Researcher: The target is a RelE/ParE family toxin from Phenylobacterium: MKVLISGPAQSDLRAAFEFLREHNPRTAFAQMDDLLATIRGLEDLSARGRLGRIAGTRELVARTGHVIAYLLRADAVVILRIRHGRQDWPA

The starting antibody Fv, numbered sequentially along each chain, is: VH: EVQLQQSGPVLVKPGASVKISCKASGYTYYNAYYHWVRQSNGKSLEWIGRIRTGSGKTSYKHNFKDKASLTVDKSSSTAYMELHSLTSEDSAVYYCARNVFIYWGQGTTLTVSS VL: QAVVTQESALTTSPGETVTLTCRSSTGADTNGNSANWVQEKPDHLFTGLIAGMLMQGPGVPARFSGSLIGDKAALTITGAQTEDEAIYFCALWYSKNWVFGGGTKLTVL

Co-folded model of the target and the binder:
Amino acid sequence: MKVLISGPAQSDLRAAFEFLREHNPRTAFAQMDDLLATIRGLEDLSARGRLGRIAGTRELVARTGHVIAYLLRADAVVILRIRHGRQDWPA
Amino acid sequence: EVQLQQSGPVLVKPGASVKISCKASGYTYYNAYYHWVRQSNGKSLEWIGRIRTGSGKTSYKHNFKDKASLTVDKSSSTAYMELHSLTSEDSAVYYCARNVFIYWGQGTTLTVSS
Amino acid sequence: QAVVTQESALTTSPGETVTLTCRSSTGADTNGNSANWVQEKPDHLFTGLIAGMLMQGPGVPARFSGSLIGDKAALTITGAQTEDEAIYFCALWYSKNWVFGGGTKLTVL
């Protein structure tokens, strides 16, 4: 099952990286690598996220504190949004 | 800045095993992977596998599963790749990399002389 | 096995914009959640430029950017400089493996 990242989710990833680079530059790449690996893991374990707040969606909380909102299609996982839980970036 | 320092060049006979080291400095080790890559004779790069620093969990490209063994020593911030049953086709420059492929070691030249 | 295809060579001039592309033979896993771009300069000097399709490495000049164009990953150099003459590799994630392209030799004249 392939993983597709929506335009809004791509923008969310960009914003997350810029925030981490500004506030925690030594770990920014490692944290983003972990976040992206979590997203790629949905390739195999697409149903691992809990049911989302919006009907038809699922949510997965990454170790970085980001919430990944996605939906399942017949042959794809579509990443809708990526947000940090209440502005707490890891130090 | 992150730096990756690899062990020096190695010359061995066919059938031997070697162990290459990659010491990391300059940042924290949590939730990080070491990746191993080789470049034969100025050709394209081949991904060998990866190891996660926290758990020691490994993944290998299928054609390297019986060729390479990856380990990590968390206390010394050092990753190791052991290569087995070497042939002349294993002669290459071997690299470690981190943050997928942002940070690179200087390379370790392996020469397997028949 | 997936093959990752890059242009073998490109030529540009200082100040020009040049785009390098990277595509999986299957087309399935190039939609940008994996693309990494790496520069090789003489004496096997490897530097990571872009991780995860869009994350510029530390100290990498702003002229380097990553993007998606359809099912291809792209590296764009806006205002190429003579020091950008190098070999550029892309890597894509496919079937739980990283797969490198053959590299693009960029000449800047």

How does it sit?

Modeller: Mostly against the target's helices. Heavy-chain Asn31 and Arg52 engage target Asp34, both chains meet target Phe29, and light-chain Trp93 and Lys96 reach target Arg40, Glu43 and Asp44. All structures and binding effects here, however plausible, are computed rather than measured.

Researcher: Heavy-chain Gly26 has no lasting target contact. Tighter or looser binding after Gly26→Asn?

Modeller: Neither, by prediction. Asparagine only grazes target Arg26, probably too lightly to matter. The starting design remains the baseline.

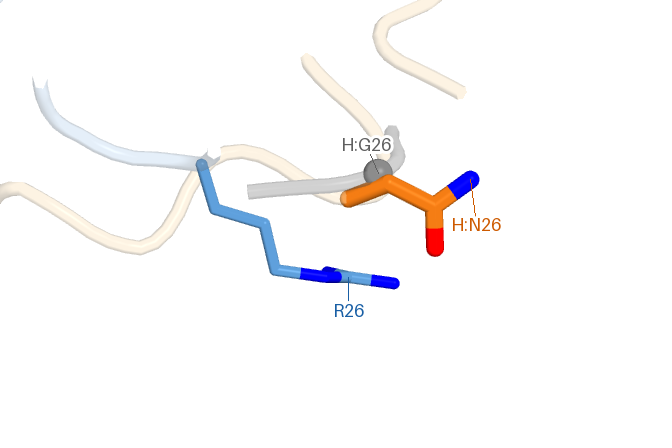
Heavy-chain Gly26→Asn near target Arg26, with the old side chain gray, the new one orange and the target blue. The close-ups each come from a single predicted structure, whose polar contacts are dashed; the text follows the consensus of the predictions, so the two can differ.

Researcher: Light-chain Asn31 hydrogen-bonds to the backbone of target Val3. What is the impact of Asn31→Thr?

Modeller: Predicted binding strength is unaffected. Threonine loses that bond, suggesting it contributes little.

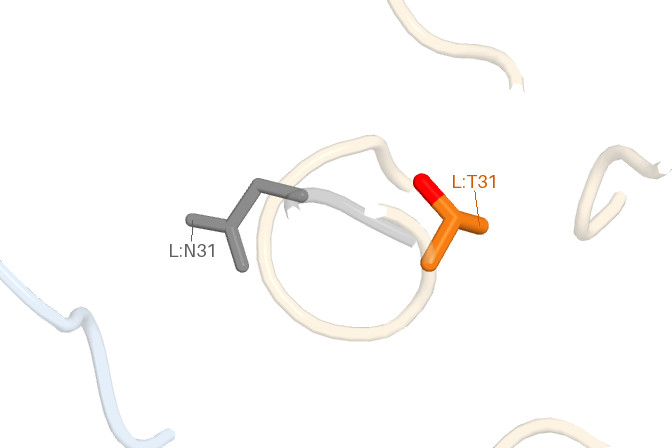
Light-chain Asn31→Thr, with the old binder laid onto the new pose.

Researcher: Heavy-chain Tyr33 brushes target Asp33. Does Tyr33→Thr help or harm?

Modeller: Neither, in the model. Threonine hydrogen-bonds to that aspartate, but light-chain Asn33 leaves target Ile5, perhaps offsetting it.

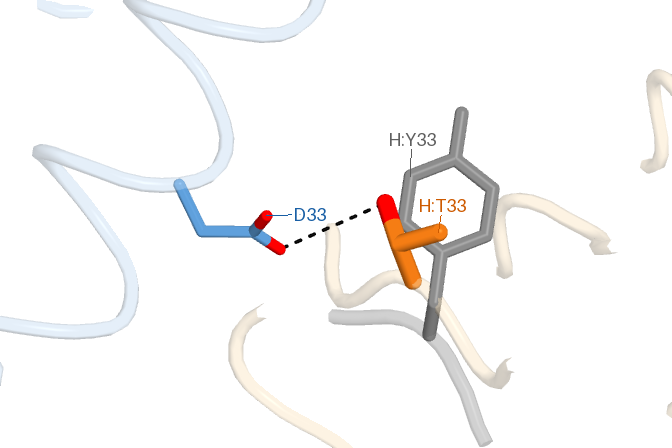
Heavy-chain Tyr33→Thr beside target Asp33.

Researcher: Heavy-chain Thr28 skims target Thr27. Should I expect Thr28→Ser to boost binding?

Modeller: No, expect no change. Serine gives up a contact that seems marginal anyway.

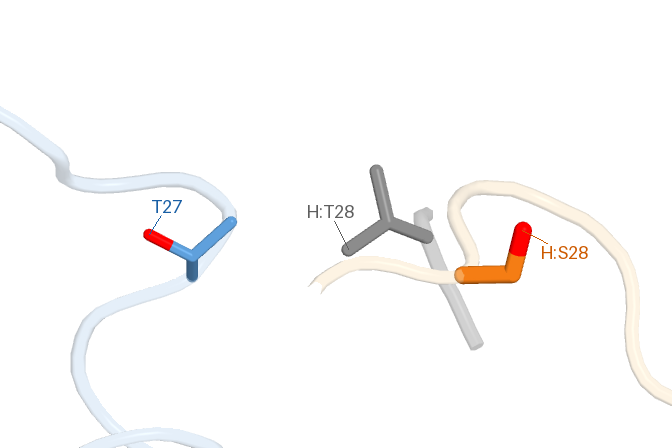
Heavy-chain Thr28→Ser near target Thr27.

Researcher: Back to heavy-chain Gly26, which holds nothing on the target. Tighter or looser after Gly26→Gln?

Modeller: Neither is predicted. Even this longer side chain finds no steady partner.

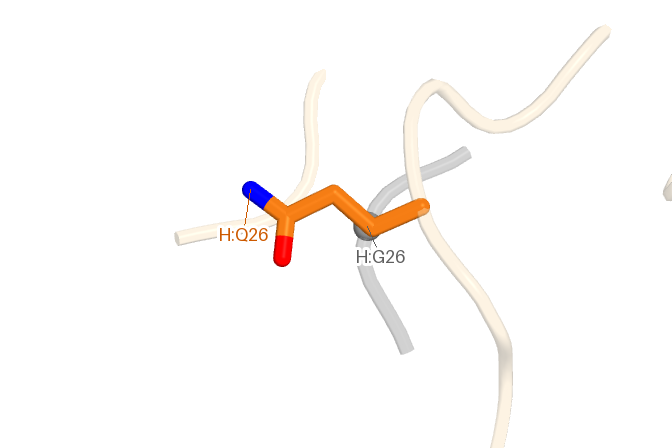
Heavy-chain Gly26→Gln, with no target residue close enough to draw.

Researcher: Heavy-chain Tyr33 grazes target Asp33, and light-chain Lys96 salt-bridges target Asp44. What is the impact of Tyr33→Arg + Lys96→Tyr?

Modeller: Modelled binding strength is unaffected. Arginine salt-bridges target Asp33 and Asp34, while tyrosine trades lysine's salt bridge for a hydrogen bond. Gain and loss may cancel.

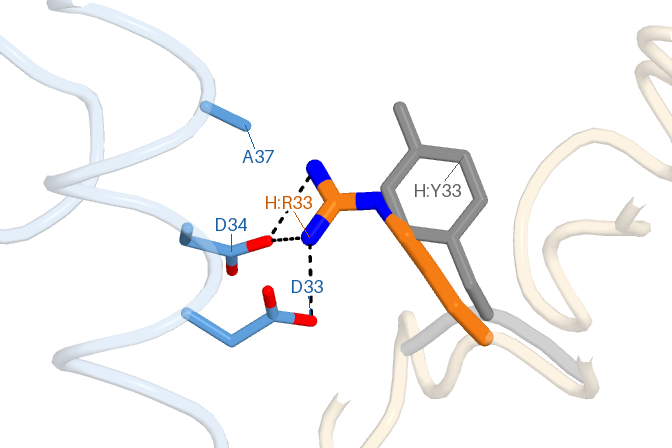
Heavy-chain Tyr33→Arg near target Asp33, Asp34 and Ala37.

Researcher: Take heavy-chain Tyr33 again, with its faint touch on target Asp33. Does Tyr33→Leu help or harm?

Modeller: It helps greatly, by prediction, and becomes the baseline. Leucine packs against target Asp33 and Asp34. Heavy-chain Arg52 gains a hydrogen bond to target Thr38 and escapes the like charge of target Arg63, while heavy-chain Val100's backbone bonds to target Asp33. Leucine's shape probably lets its neighbours seat better, so fit can matter more than polarity, even beside acids.

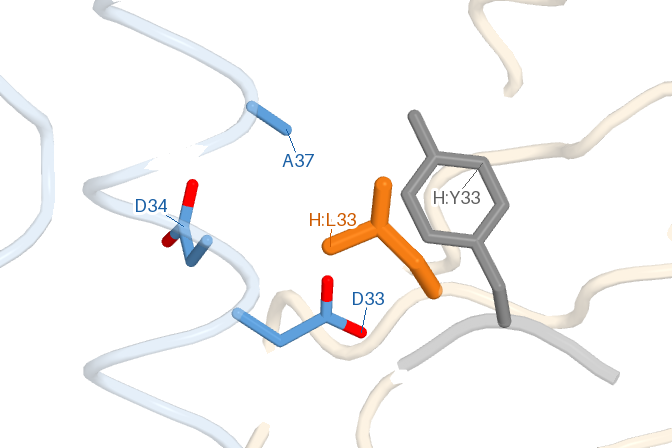
Heavy-chain Tyr33→Leu near target Asp33, Asp34 and Ala37.

Researcher: Heavy-chain Tyr30 lightly touches target Arg63. Should I expect Tyr30→Phe to boost binding?

Modeller: No, expect no change. Phenylalanine rests against that arginine, and the hydroxyl appears dispensable.

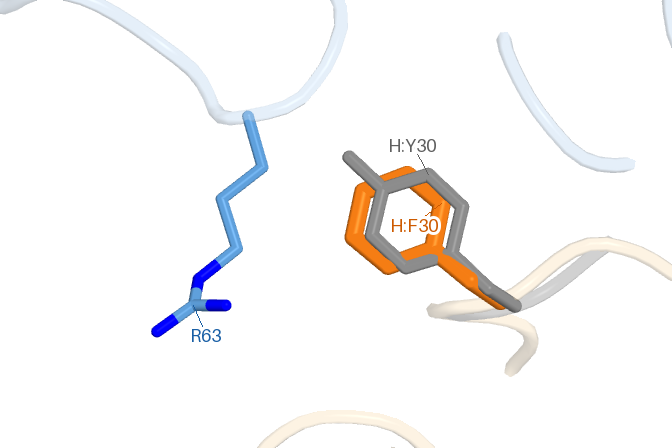
Heavy-chain Tyr30→Phe beside target Arg63.

Researcher: Heavy-chain Tyr29 now lies against target Thr27, Ala30, Gln31 and Asp34, hydrogen-bonding to the last. Light-chain Gln56 brushes target Phe29. Tighter or looser after Tyr29→Phe + Gln56→Arg?

Modeller: Much looser, by prediction, with no reliable placement on the target. Losing tyrosine's hydroxyl may contribute, but so may the added charge.

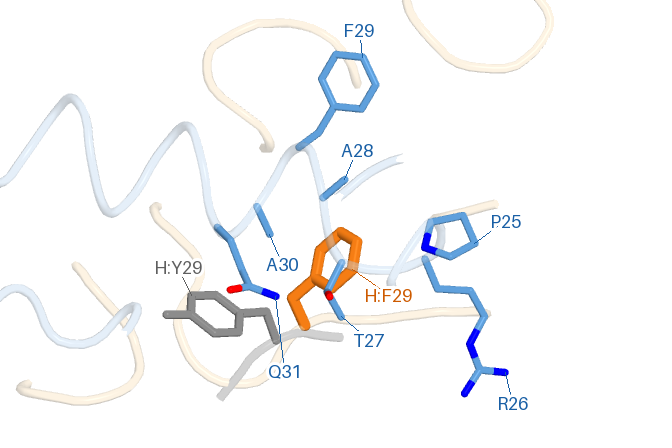
Heavy-chain Tyr29→Phe, laid onto the earlier design's pose, near target Pro25 through Gln31.

Researcher: Heavy-chain Tyr29 has those same contacts, and heavy-chain Asn99 sits against target Phe29 and Ala30. What is the impact of Tyr29→Phe + Asn99→Asp?

Modeller: Predicted binding strength decreases sharply. Aspartate keeps asparagine's contacts, but phenylalanine loses its hold, and heavy-chain Leu33 and Arg52 each lose a contact. That casts suspicion on the missing hydroxyl without isolating it.

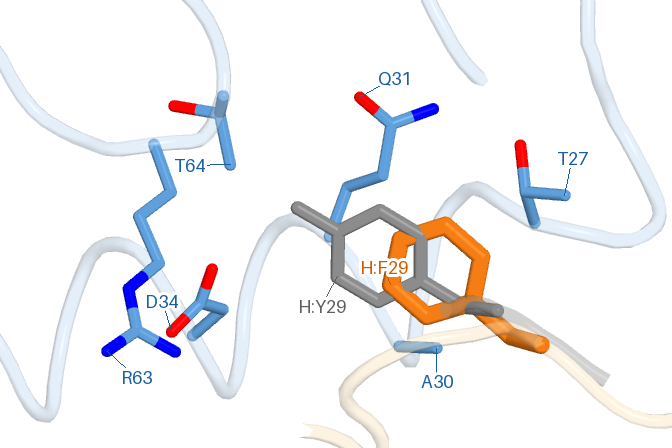
Heavy-chain Tyr29→Phe near target Thr27, Ala30, Gln31 and Asp34.

Researcher: Light-chain Asn31 now skims target Ile5 and Gln10, while heavy-chain Tyr29 bonds to target Asp34. Does Tyr29→Leu + Asn31→Tyr help or harm?

Modeller: It harms predicted binding badly, and no dependable pose emerges. Leucine cannot make tyrosine's hydrogen bond, and the new light-chain ring adds bulk. Either could contribute.

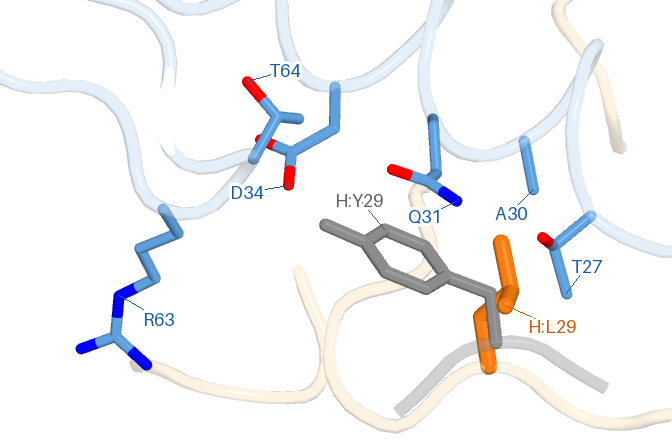
Heavy-chain Tyr29→Leu, laid onto the earlier design's pose, near target Thr27, Ala30, Gln31 and Asp34.

Researcher: Heavy-chain Tyr29 and Arg52 both hold target Asp34, and the arginine also bonds to target Thr38. Should I expect Tyr29→Met + Arg52→Thr to boost binding?

Modeller: No, expect a steep decline. The pose becomes uncertain, plausibly because two polar partners of that aspartate disappear together.

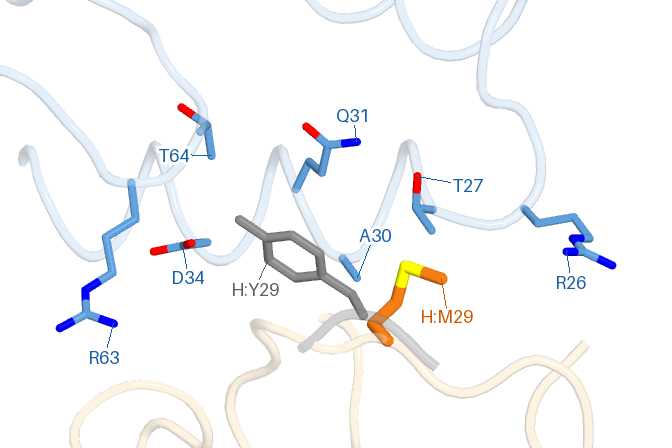
Heavy-chain Tyr29→Met, laid onto the earlier design's pose, near target Thr27, Ala30, Gln31 and Asp34.

Researcher: Heavy-chain Ser55 grazes target Arg63, and heavy-chain Asn99 meets target Phe29 and Ala30. Tighter or looser after Ser55→Asp + Asn99→Asp?

Modeller: Tighter, by prediction, and both enter the baseline. Asp55 salt-bridges target Arg63, while Asp99 keeps the existing contacts. The charge pairing is a plausible cause, though neither substitution appears alone.

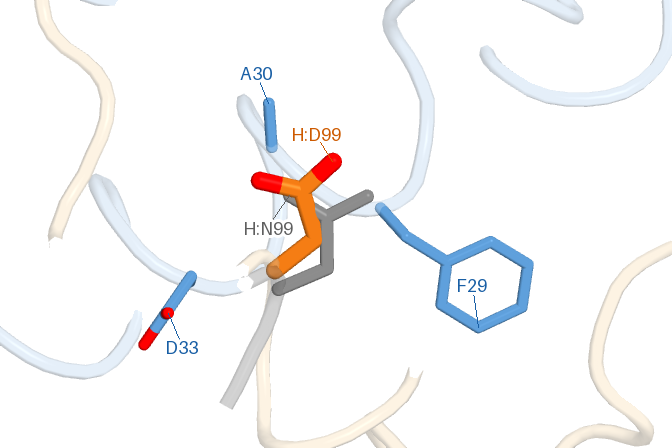
Heavy-chain Asn99→Asp near target Phe29, Ala30 and Asp33.

Researcher: Heavy-chain Val100 touches target Met32 and Asp33, while light-chain Gly32 has no stable contact. What is the impact of Val100→Leu + Gly32→Ile?

Modeller: Predicted binding strength increases, and both are carried forward. Leucine keeps valine's contacts, including the backbone hydrogen bond, and also reaches target Leu36, probably burying more nonpolar surface. Isoleucine finds no steady partner, but could act through loop shape.

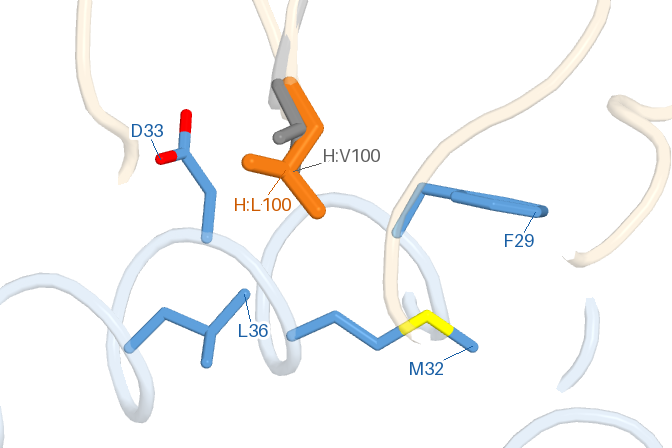
Heavy-chain Val100→Leu near target Phe29, Met32, Asp33 and Leu36.

Researcher: Heavy-chain Tyr29 retains its contacts, and light-chain Met53 lies against target Gln10, Leu13, Arg14 and Phe17. Does Tyr29→Leu + Met53→Tyr help or harm?

Modeller: Neither, in the model, so the baseline stands. Leucine loses touch with the target, while the new tyrosine meets target Gln10, Leu13 and Leu36, and light-chain Asp29 salt-bridges target Lys2. These contacts or the stronger baseline may compensate, so heavy-chain Tyr29 is not always indispensable.

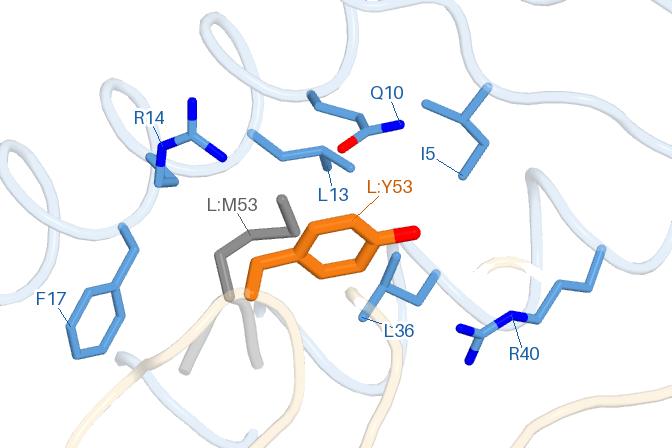
Light-chain Met53→Tyr near target Gln10, Leu13, Arg14, Phe17 and Leu36.

Researcher: Light-chain Ala51, in the framework, touches target Phe29. Should I expect Ala51→Ser to boost binding?

Modeller: No, expect no change. Serine keeps the contact, probably because it is similarly small.

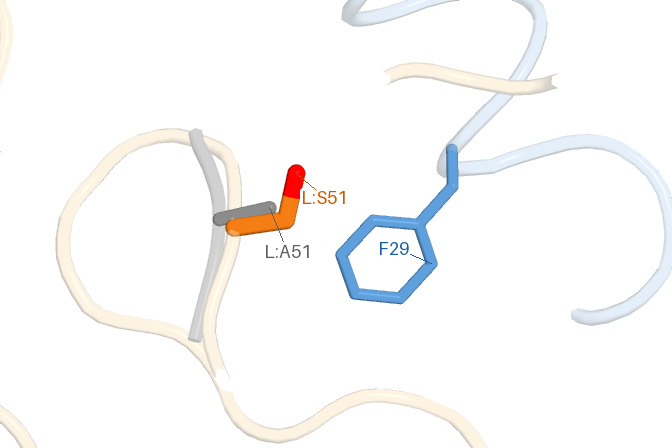
Light-chain Ala51→Ser beside target Phe29.

Researcher: Heavy-chain Asn31 hydrogen-bonds to target Asp34 and Arg63, and heavy-chain Leu100 sits against target Met32, Asp33 and Leu36. Tighter or looser after Asn31→Lys + Leu100→Arg?

Modeller: Much looser, by prediction. Lysine leaves target Asp34 for Arg63, arginine loses target Met32, and heavy-chain Tyr29 also releases target Asp34. Neither new charge forms a salt bridge, and together they seem to disrupt the fit.

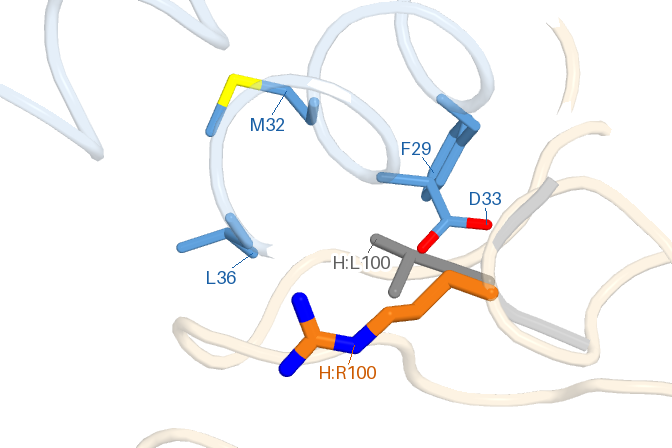
Heavy-chain Leu100→Arg near target Phe29, Met32, Asp33 and Leu36.

Researcher: Which design is best overall?

Modeller: The one with heavy-chain Tyr33→Leu + Ser55→Asp + Asn99→Asp + Val100→Leu and light-chain Gly32→Ile, predicted to bind far better than the start: VH: EVQLQQSGPVLVKPGASVKISCKASGYTYYNALYHWVRQSNGKSLEWIGRIRTGDGKTSYKHNFKDKASLTVDKSSSTAYMELHSLTSEDSAVYYCARDLFIYWGQGTTLTVSS VL: QAVVTQESALTTSPGETVTLTCRSSTGADTNINSANWVQEKPDHLFTGLIAGMLMQGPGVPARFSGSLIGDKAALTITGAQTEDEAIYFCALWYSKNWVFGGGTKLTVL

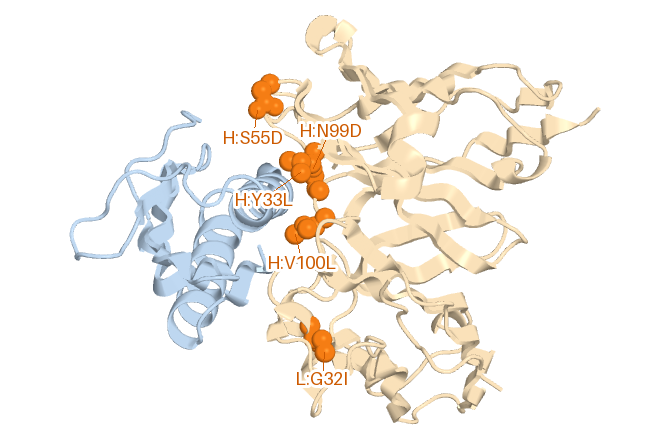
The final complex, with the target pale blue, the binder pale orange and the changed side chains as orange spheres.

Researcher: What does this target want from a binder?

Modeller: The predictions favor surrounding target Asp34 with polar partners: heavy-chain Tyr29, Asn31 and Arg52. They favor leucine at heavy-chain 33, the one substitution that wins alone, and a nonpolar side chain at heavy-chain 100 against target Met32 and Leu36. Aspartates at heavy-chain 55 and 99 do well together, although the salt bridge to target Arg63 does not persist in the final model.

Heavy-chain Ile102 and light-chain Ala51 and Pro58 cover target Phe29 with nonpolar side chains. Light-chain Met53 and Met55 lie along the helix bearing target Phe17, Trp93 and Trp98 flank target Arg40, and Lys96 pairs with target Asp44.

The predictions argue against stripping target Asp34 of its partners or placing positive charges at heavy-chain 31 and 100 together, and they show little return from peripheral positions such as heavy-chain 26 and 28.